Designing a minibinder against a bacterial acylphosphatase

The target is a bacterial acylphosphatase, a small enzyme that hydrolyses acyl phosphates. The site spans a glycine-rich loop, the helix that follows it, a proline-containing turn and neighbouring loops.

Target sequence: MEQKRLYKIHVSGRVQGVGFRWSAVHQAQSLGITGLVRNLPDGRVYIEAEGLEQQLDAFLQWCHKGPGWGFVESVTFISCTPSHYRDFRIDY

Starting binder, 71 residues: MKRFEKYRFPFPTGEPEEELKKRLEEIAKEMGELAKRIVKELGLDGKILWDFDLDENGNIVLEIVRIVEER

Structure prediction before any mutation:
Amino acid sequence: MEQKRLYKIHVSGRVQGVGFRWSAVHQAQSLGITGLVRNLPDGRVYIEAEGLEQQLDAFLQWCHKGPGWGFVESVTFISCTPSHYRDFRIDY
Amino acid sequence: MKRFEKYRFPFPTGEPEEELKKRLEEIAKEMGELAKRIVKELGLDGKILWDFDLDENGNIVLEIVRIVEER
Repeated sequence: MEQKRLYKIHVSGRVQGVGFRWSAVHQAQSLGITGLVRNLPDGRVYIEAEGLEQQLDAFLQWCHKGPGWGFVESVTFISCTPSHYRDFRIDY
Repeated sequence: MKRFEKYRFPFPTGEPEEELKKRLEEIAKEMGELAKRIVKELGLDGKILWDFDLDENGNIVLEIVRIVEER
């Protein structure tokens, strides 16, 4: 039986000021992913995405594109044990 | 040490979220220009970051973050 994982993701590029966080919420909801997204002070976007590995891989694939009109330079992540998120939201 | 001063400005639009998402690039440009004006009017210095979100009530919420170095 497949277990849920938690991916801690960093997205670099022109990713703030482009609607990335809002778009990430919609993408996560469509894939059944829970967690959070926040902006970092260095200009990156940070995401904790929790779900099944197949959905997480699809979400990572989306992260390389984002809302489509910004510019994603790199996406990195590590896989962790779940934190048991119940929804996906922006963490201000 | 770093500290973050956050300023949030809701702008009701009267539009449903589904219509706002169709023009995200236009909104981003408008919010960027508004952020520049607010930073100047408030006299904010240091490192300034900004972003925006669409909330459940049809607001565009502009967020401005001033990063303050402390010693």

Nothing here comes from a measurement: the structures and the outcomes are all predicted. Each design mutates the running best, initially the starting binder, and a mutation is carried forward only if it improves predicted binding.

Problem. Asp53, on the binder's second strand, forms a salt bridge with target Arg21, hydrogen-bonds to Tyr92 and touches Ile90. True or false: D53F strengthens predicted binding.

Solution. False; predicted binding gets weaker, and the binder cannot be placed reliably. Phenylalanine offers neither the charge nor the hydrogen bond, which probably explains the loss.

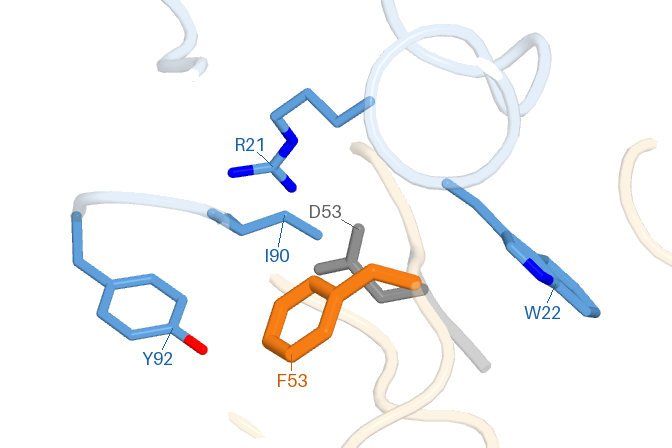
D53F beside target Arg21, Trp22, Ile90 and Tyr92, with the old side chain gray, the new one orange and target residues blue. These views use one predicted model apiece and draw its polar contacts as dashes; the text goes by what most predictions agree on, which may be fewer bonds.

Problem. Binder Leu49, on the same strand, rests against target Pro41. Is the binder predicted to bind better with L49S?

Solution. No, far worse, with no dependable model of the complex. Serine may be too short to cover the proline ring.

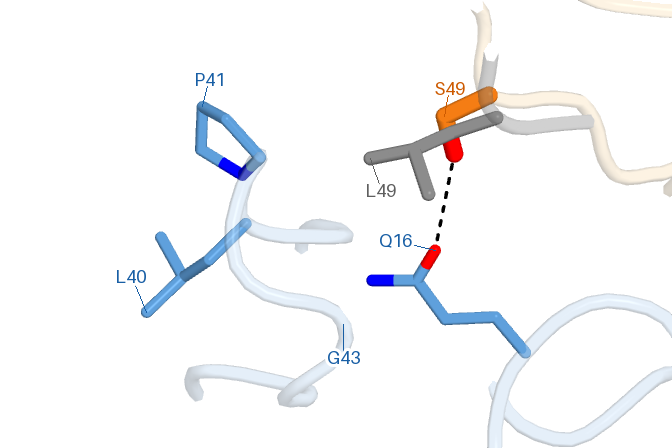
L49S near target Gln16, Leu40, Pro41 and Gly43.

Problem. Phe52, also on the binder's second strand, lies over target Gly17, Val18 and Gly19. Does F52L weaken or strengthen the modelled association?

Solution. It weakens it greatly, leaving the binder's position uncertain. Glycines expose the loop's backbone, which a flat ring plausibly covers better than leucine can.

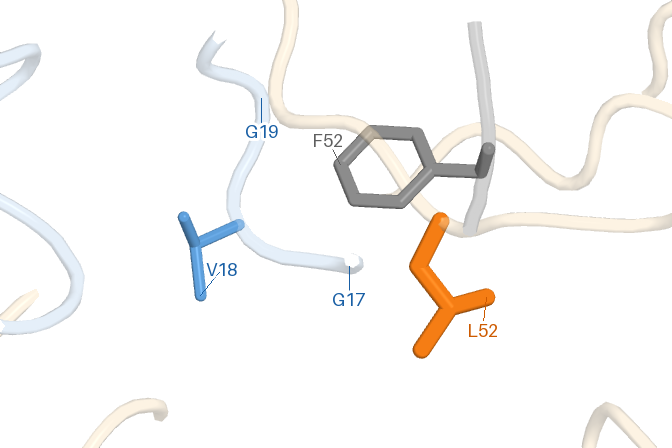
F52L at target Gly17, Val18 and Gly19.

Problem. Nearby, binder Trp50 contacts target Gly17. True or false: the W50T design is expected to outperform the running best.

Solution. False, it is expected to underperform. Thr50 makes a backbone-to-backbone hydrogen bond with Gly17, but that apparently cannot make up for losing tryptophan's broad surface.

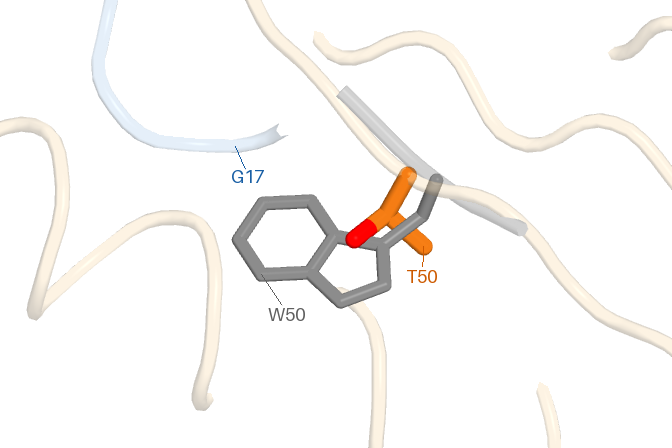
W50T beside target Gly17.

Problem. Glu63, on the binder's third strand, forms a salt bridge with target Arg21. True or false: E63V strengthens computed binding.

Solution. False; computed binding gets much weaker, and no trustworthy arrangement emerges. Valine cannot pair with arginine, and a nonpolar group may sit poorly among the charges here.

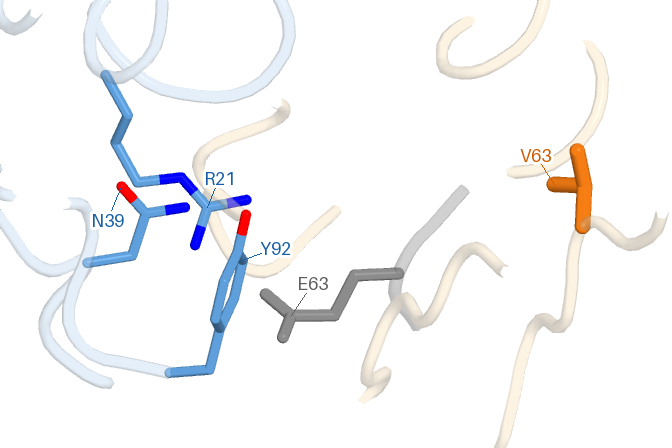
E63V overlaid on the earlier design's pose, with target Arg21, Asn39 and Tyr92.

Problem. Ala28, in the binder's first helix, touches target Trp69. Is the binder predicted to bind better with A28L?

Solution. No, far worse, and the geometry of the complex is in doubt. The helix probably approaches the target too closely here to accommodate leucine.

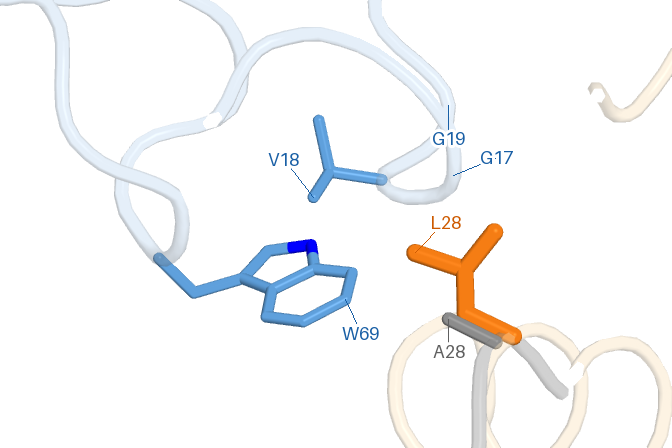
A28L overlaid on the earlier design's pose, with target Gly17, Val18, Gly19 and Trp69.

Problem. Return to binder Leu49, against target Pro41. Does L49I weaken or strengthen the modelled association?

Solution. It weakens it, and the binder has no clear placement. Isoleucine matches leucine in size but branches nearer the backbone, so shape seems to matter.

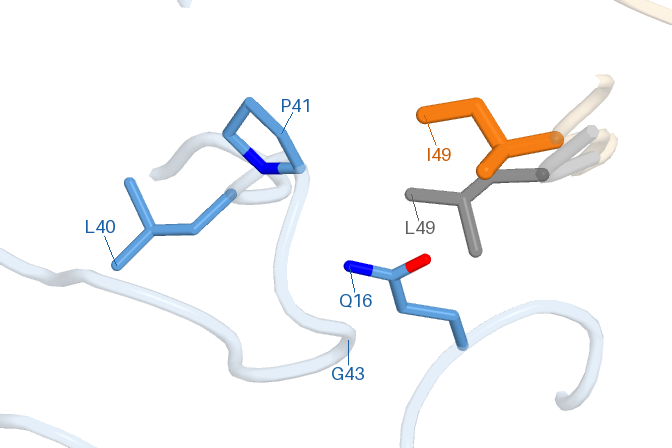
L49I near target Gln16, Leu40, Pro41 and Gly43.

Problem. Glu17, in the binder's first helix, lies against target Trp22 and hydrogen-bonds to it. True or false: the E17F design is expected to outperform the running best.

Solution. False, it is expected to fall far behind, with no reliable bound structure. A likely reason is that phenylalanine cannot take over glutamate's hydrogen bond.

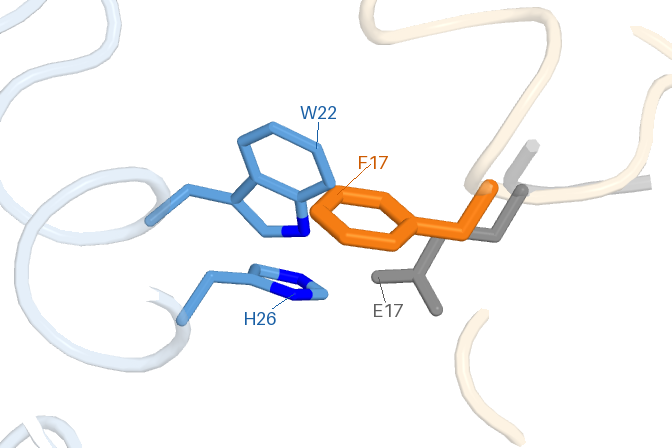
E17F overlaid on the earlier design's pose, with target Trp22 and His26.

Problem. Phe4, on the binder's first strand, leans on target Pro41. True or false: F4I strengthens predicted binding.

Solution. True, predicted binding improves, and F4I joins the running best. Ile4 only grazes Pro41, while target Trp69 trades its contact with binder Ala28 for one with Leu24. These shifts do not clearly explain the gain.

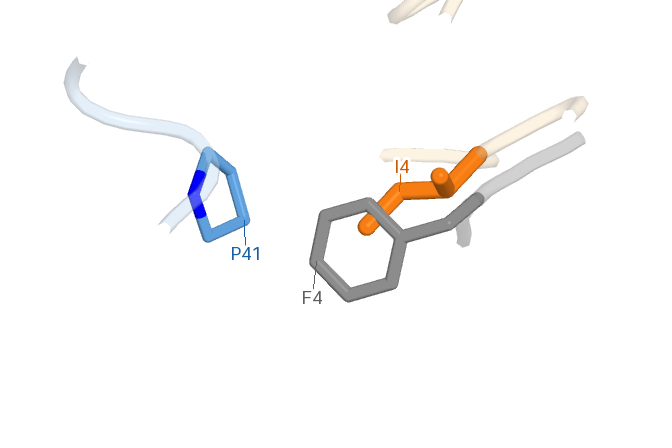
F4I beside target Pro41.

Problem. With Ile4 in place, binder Phe52 still covers target Gly17, Val18 and Gly19. Is this binder predicted to bind better with F52L?

Solution. No, far worse, again without a convincing placement. The same result in two backgrounds supports the idea that this loop suits an aromatic ring.

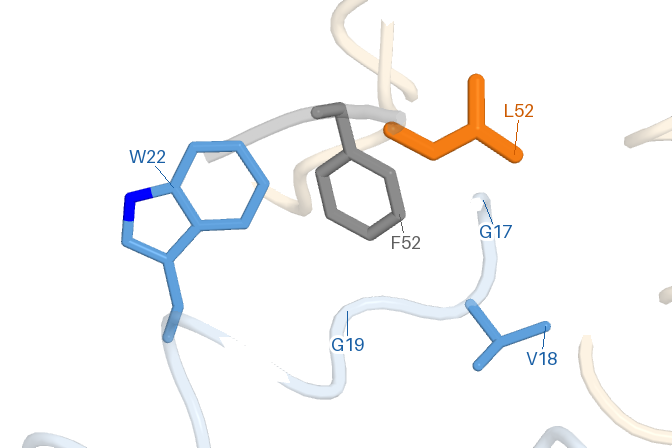
F52L at target Gly17, Val18, Gly19 and Trp22.

Problem. Lys21, in the binder's first helix, runs alongside target Trp22. Does K21F weaken or strengthen the modelled association?

Solution. It strengthens it, and K21F is kept. Phe21 touches Trp22 and also reaches target Ser23 and His26. Elsewhere, binder Leu20 now meets target Trp22, Ala28 meets Val18, and Leu49 meets Gly43. A rigid ring probably covers the target helix better than a flexible, charged chain.

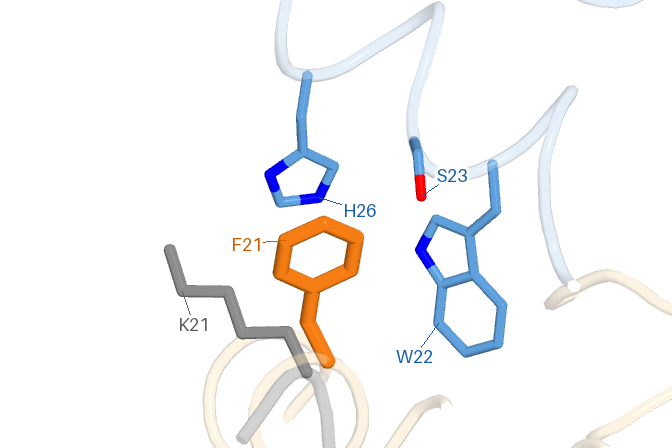
K21F with target Trp22, Ser23 and His26.

Problem. Binder Glu17 now hydrogen-bonds to both Trp22 and His26 of the target. True or false: the E17H design is expected to outperform the running best.

Solution. False, it is expected to underperform. His17 retains the contact and hydrogen bond with Trp22, and binder Leu24 reaches target Gly19, but the bond to His26 disappears. Glutamate seems better able to serve both partners.

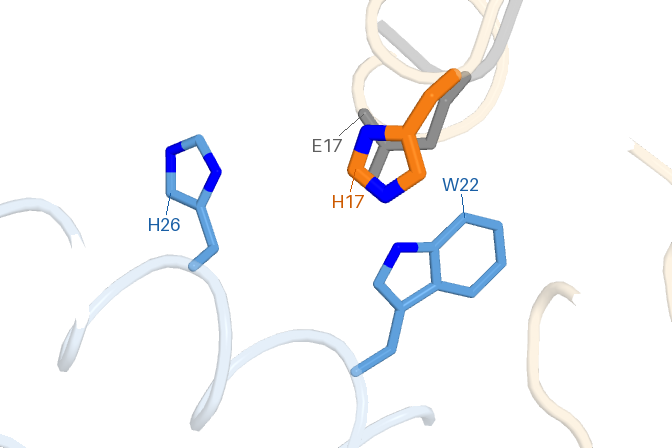
E17H with target Trp22 and His26.

Problem. Leu54, on the binder's second strand, contacts target Trp22. True or false: L54P strengthens computed binding.

Solution. True, computed binding improves, and L54P is carried forward. Pro54 still touches Trp22, binder Ile60 joins it there, and binder Leu24 meets target Gly19, although Glu63 loses its salt bridge to target Arg21. Proline often disrupts strands, but here its compact ring may let neighbours close around the tryptophan.

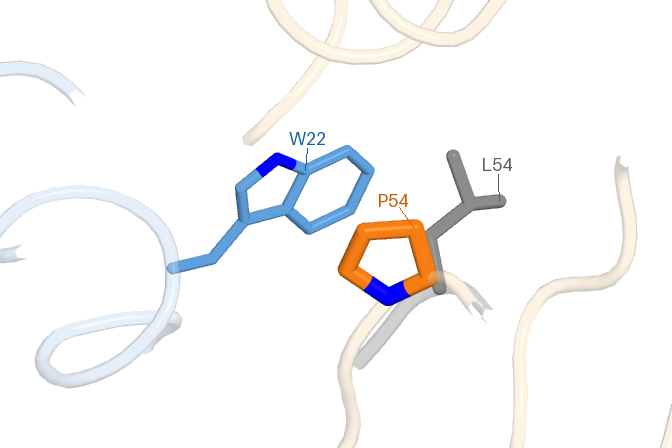
L54P beside target Trp22.

Problem. Leu20, in the binder's first helix, also borders target Trp22. Is the binder predicted to bind better with L20Y?

Solution. No, far worse, and its docking becomes uncertain. Tyrosine's larger ring and polar tip may not fit the crowded space around Trp22.

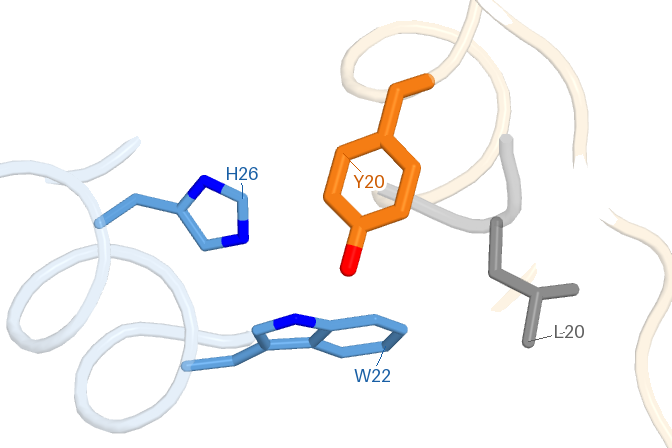
L20Y overlaid on the earlier design's pose, with target Trp22 and His26.

Problem. Binder Leu49 now sits against target Pro41 and Gly43. Does L49Y weaken or strengthen the modelled association?

Solution. It weakens it sharply, leaving no well-defined complex. Tyrosine is probably too bulky for the space beside this turn.

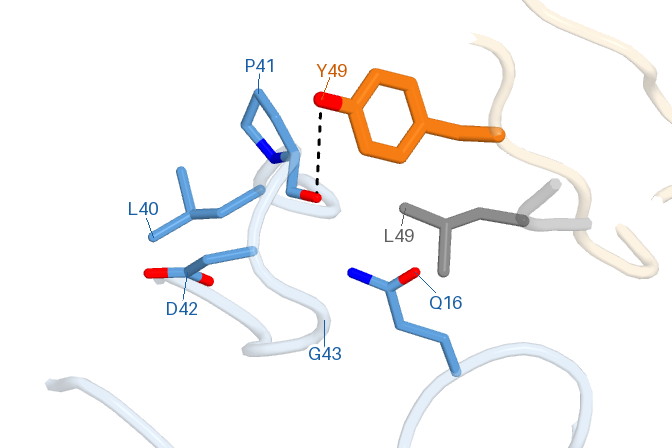
L49Y near target Gln16, Leu40, Pro41, Asp42 and Gly43.

Problem. Arg8, on the binder's first strand, just brushes target Tyr92. True or false: the R8F design is expected to outperform the running best.

Solution. True, it is expected to do better, and it becomes the running best. Phe8 makes similarly slight contact with Tyr92, but binder Glu63 regains its salt bridge with target Arg21. The benefit may be indirect: removing a nearby positive charge could free Glu63 to face the target.

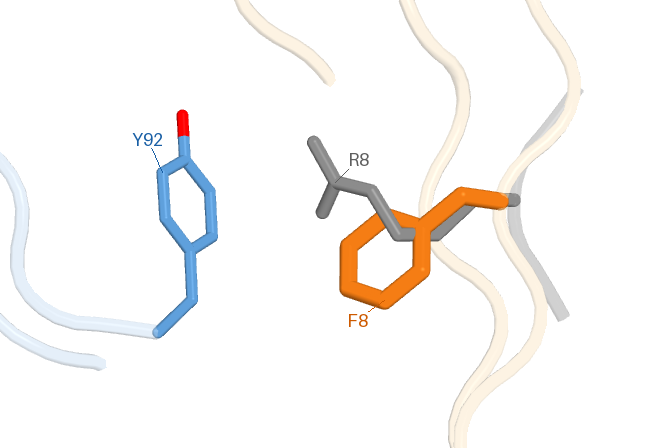
R8F beside target Tyr92.

Problem. Binder Trp50 lies against target Gly17, and their backbones now share a hydrogen bond. True or false: W50Q strengthens predicted binding.

Solution. False; predicted binding gets much weaker, with no secure placement. As with threonine, losing the large ring is the likely cost. Threonine's preference for strands may have softened that loss, though the backgrounds differ.

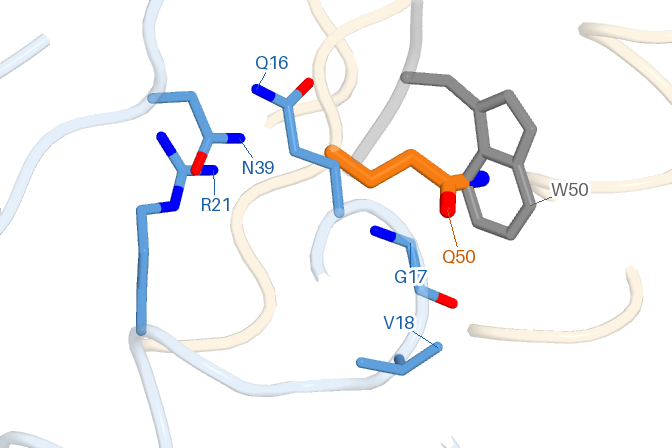
W50Q overlaid on the earlier design's pose, with target Gln16, Gly17, Val18, Arg21 and Asn39.

Problem. Consider binder Leu49 again, touching target Pro41 and Gly43. Is the binder predicted to bind better with L49Q?

Solution. No, about the same, so leucine stays. Gln49 touches Pro41 and hydrogen-bonds to its backbone, perhaps offsetting the lost Gly43 contact. Set beside serine, isoleucine and tyrosine, this suggests that medium length without a branch next to the backbone matters more than being nonpolar.

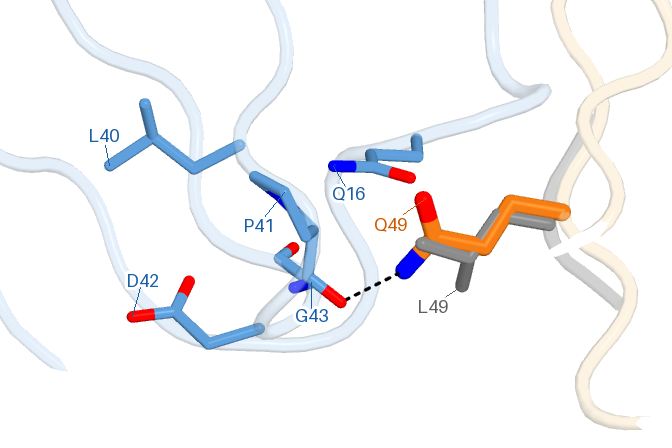
L49Q near target Gln16, Leu40, Pro41, Asp42 and Gly43.

The best design overall carries F4I, R8F, K21F and L54P. It is predicted to bind far better than the starting binder, and its interface is modelled with confidence.

Its sequence: MKRIEKYFFPFPTGEPEEELFKRLEEIAKEMGELAKRIVKELGLDGKILWDFDPDENGNIVLEIVRIVEER

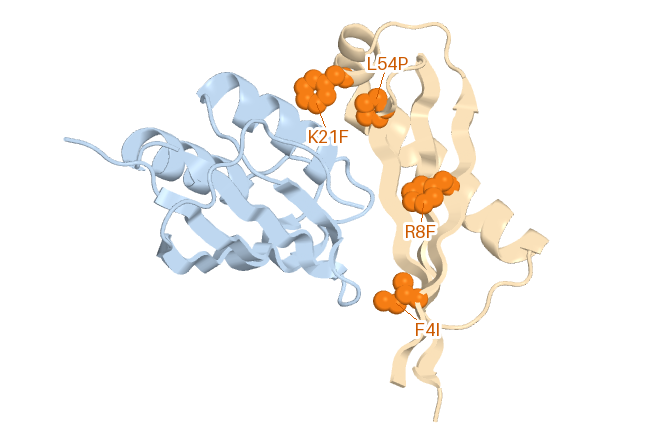
The whole final complex, with the target pale blue, the binder pale orange and the side chains that differ from the start as orange spheres.

What, then, does this target want from a binder? Around target Trp22, the predictions favor a snug nonpolar enclosure, built from binder Leu20, Phe21, Leu24, Pro54 and Ile60. An aromatic ring suits position 21 and a compact proline suits 54. At the rim, glutamate is preferred at 17, where it hydrogen-bonds to target Trp22 and His26.

Along the target's glycine-rich loop, the predictions favor the broad rings of binder Trp50 and Phe52. Facing target Arg21, they favor acidic side chains at 53 and 63, and phenylalanine over arginine at 8. Binder Asp51 also pairs with Arg21 and hydrogen-bonds to target Gly17 and Asn39, though no mutation tests it. Beside target Pro41, they favor isoleucine over phenylalanine at 4, and leucine or glutamine at 49.

The changes to avoid, according to the predictions, are added bulk at binder positions 20 and 28, loss of the rings at 50 and 52, nonpolar replacements for the acids at 17, 53 and 63, and a side chain at 49 that is very short, very large or branched next to the backbone.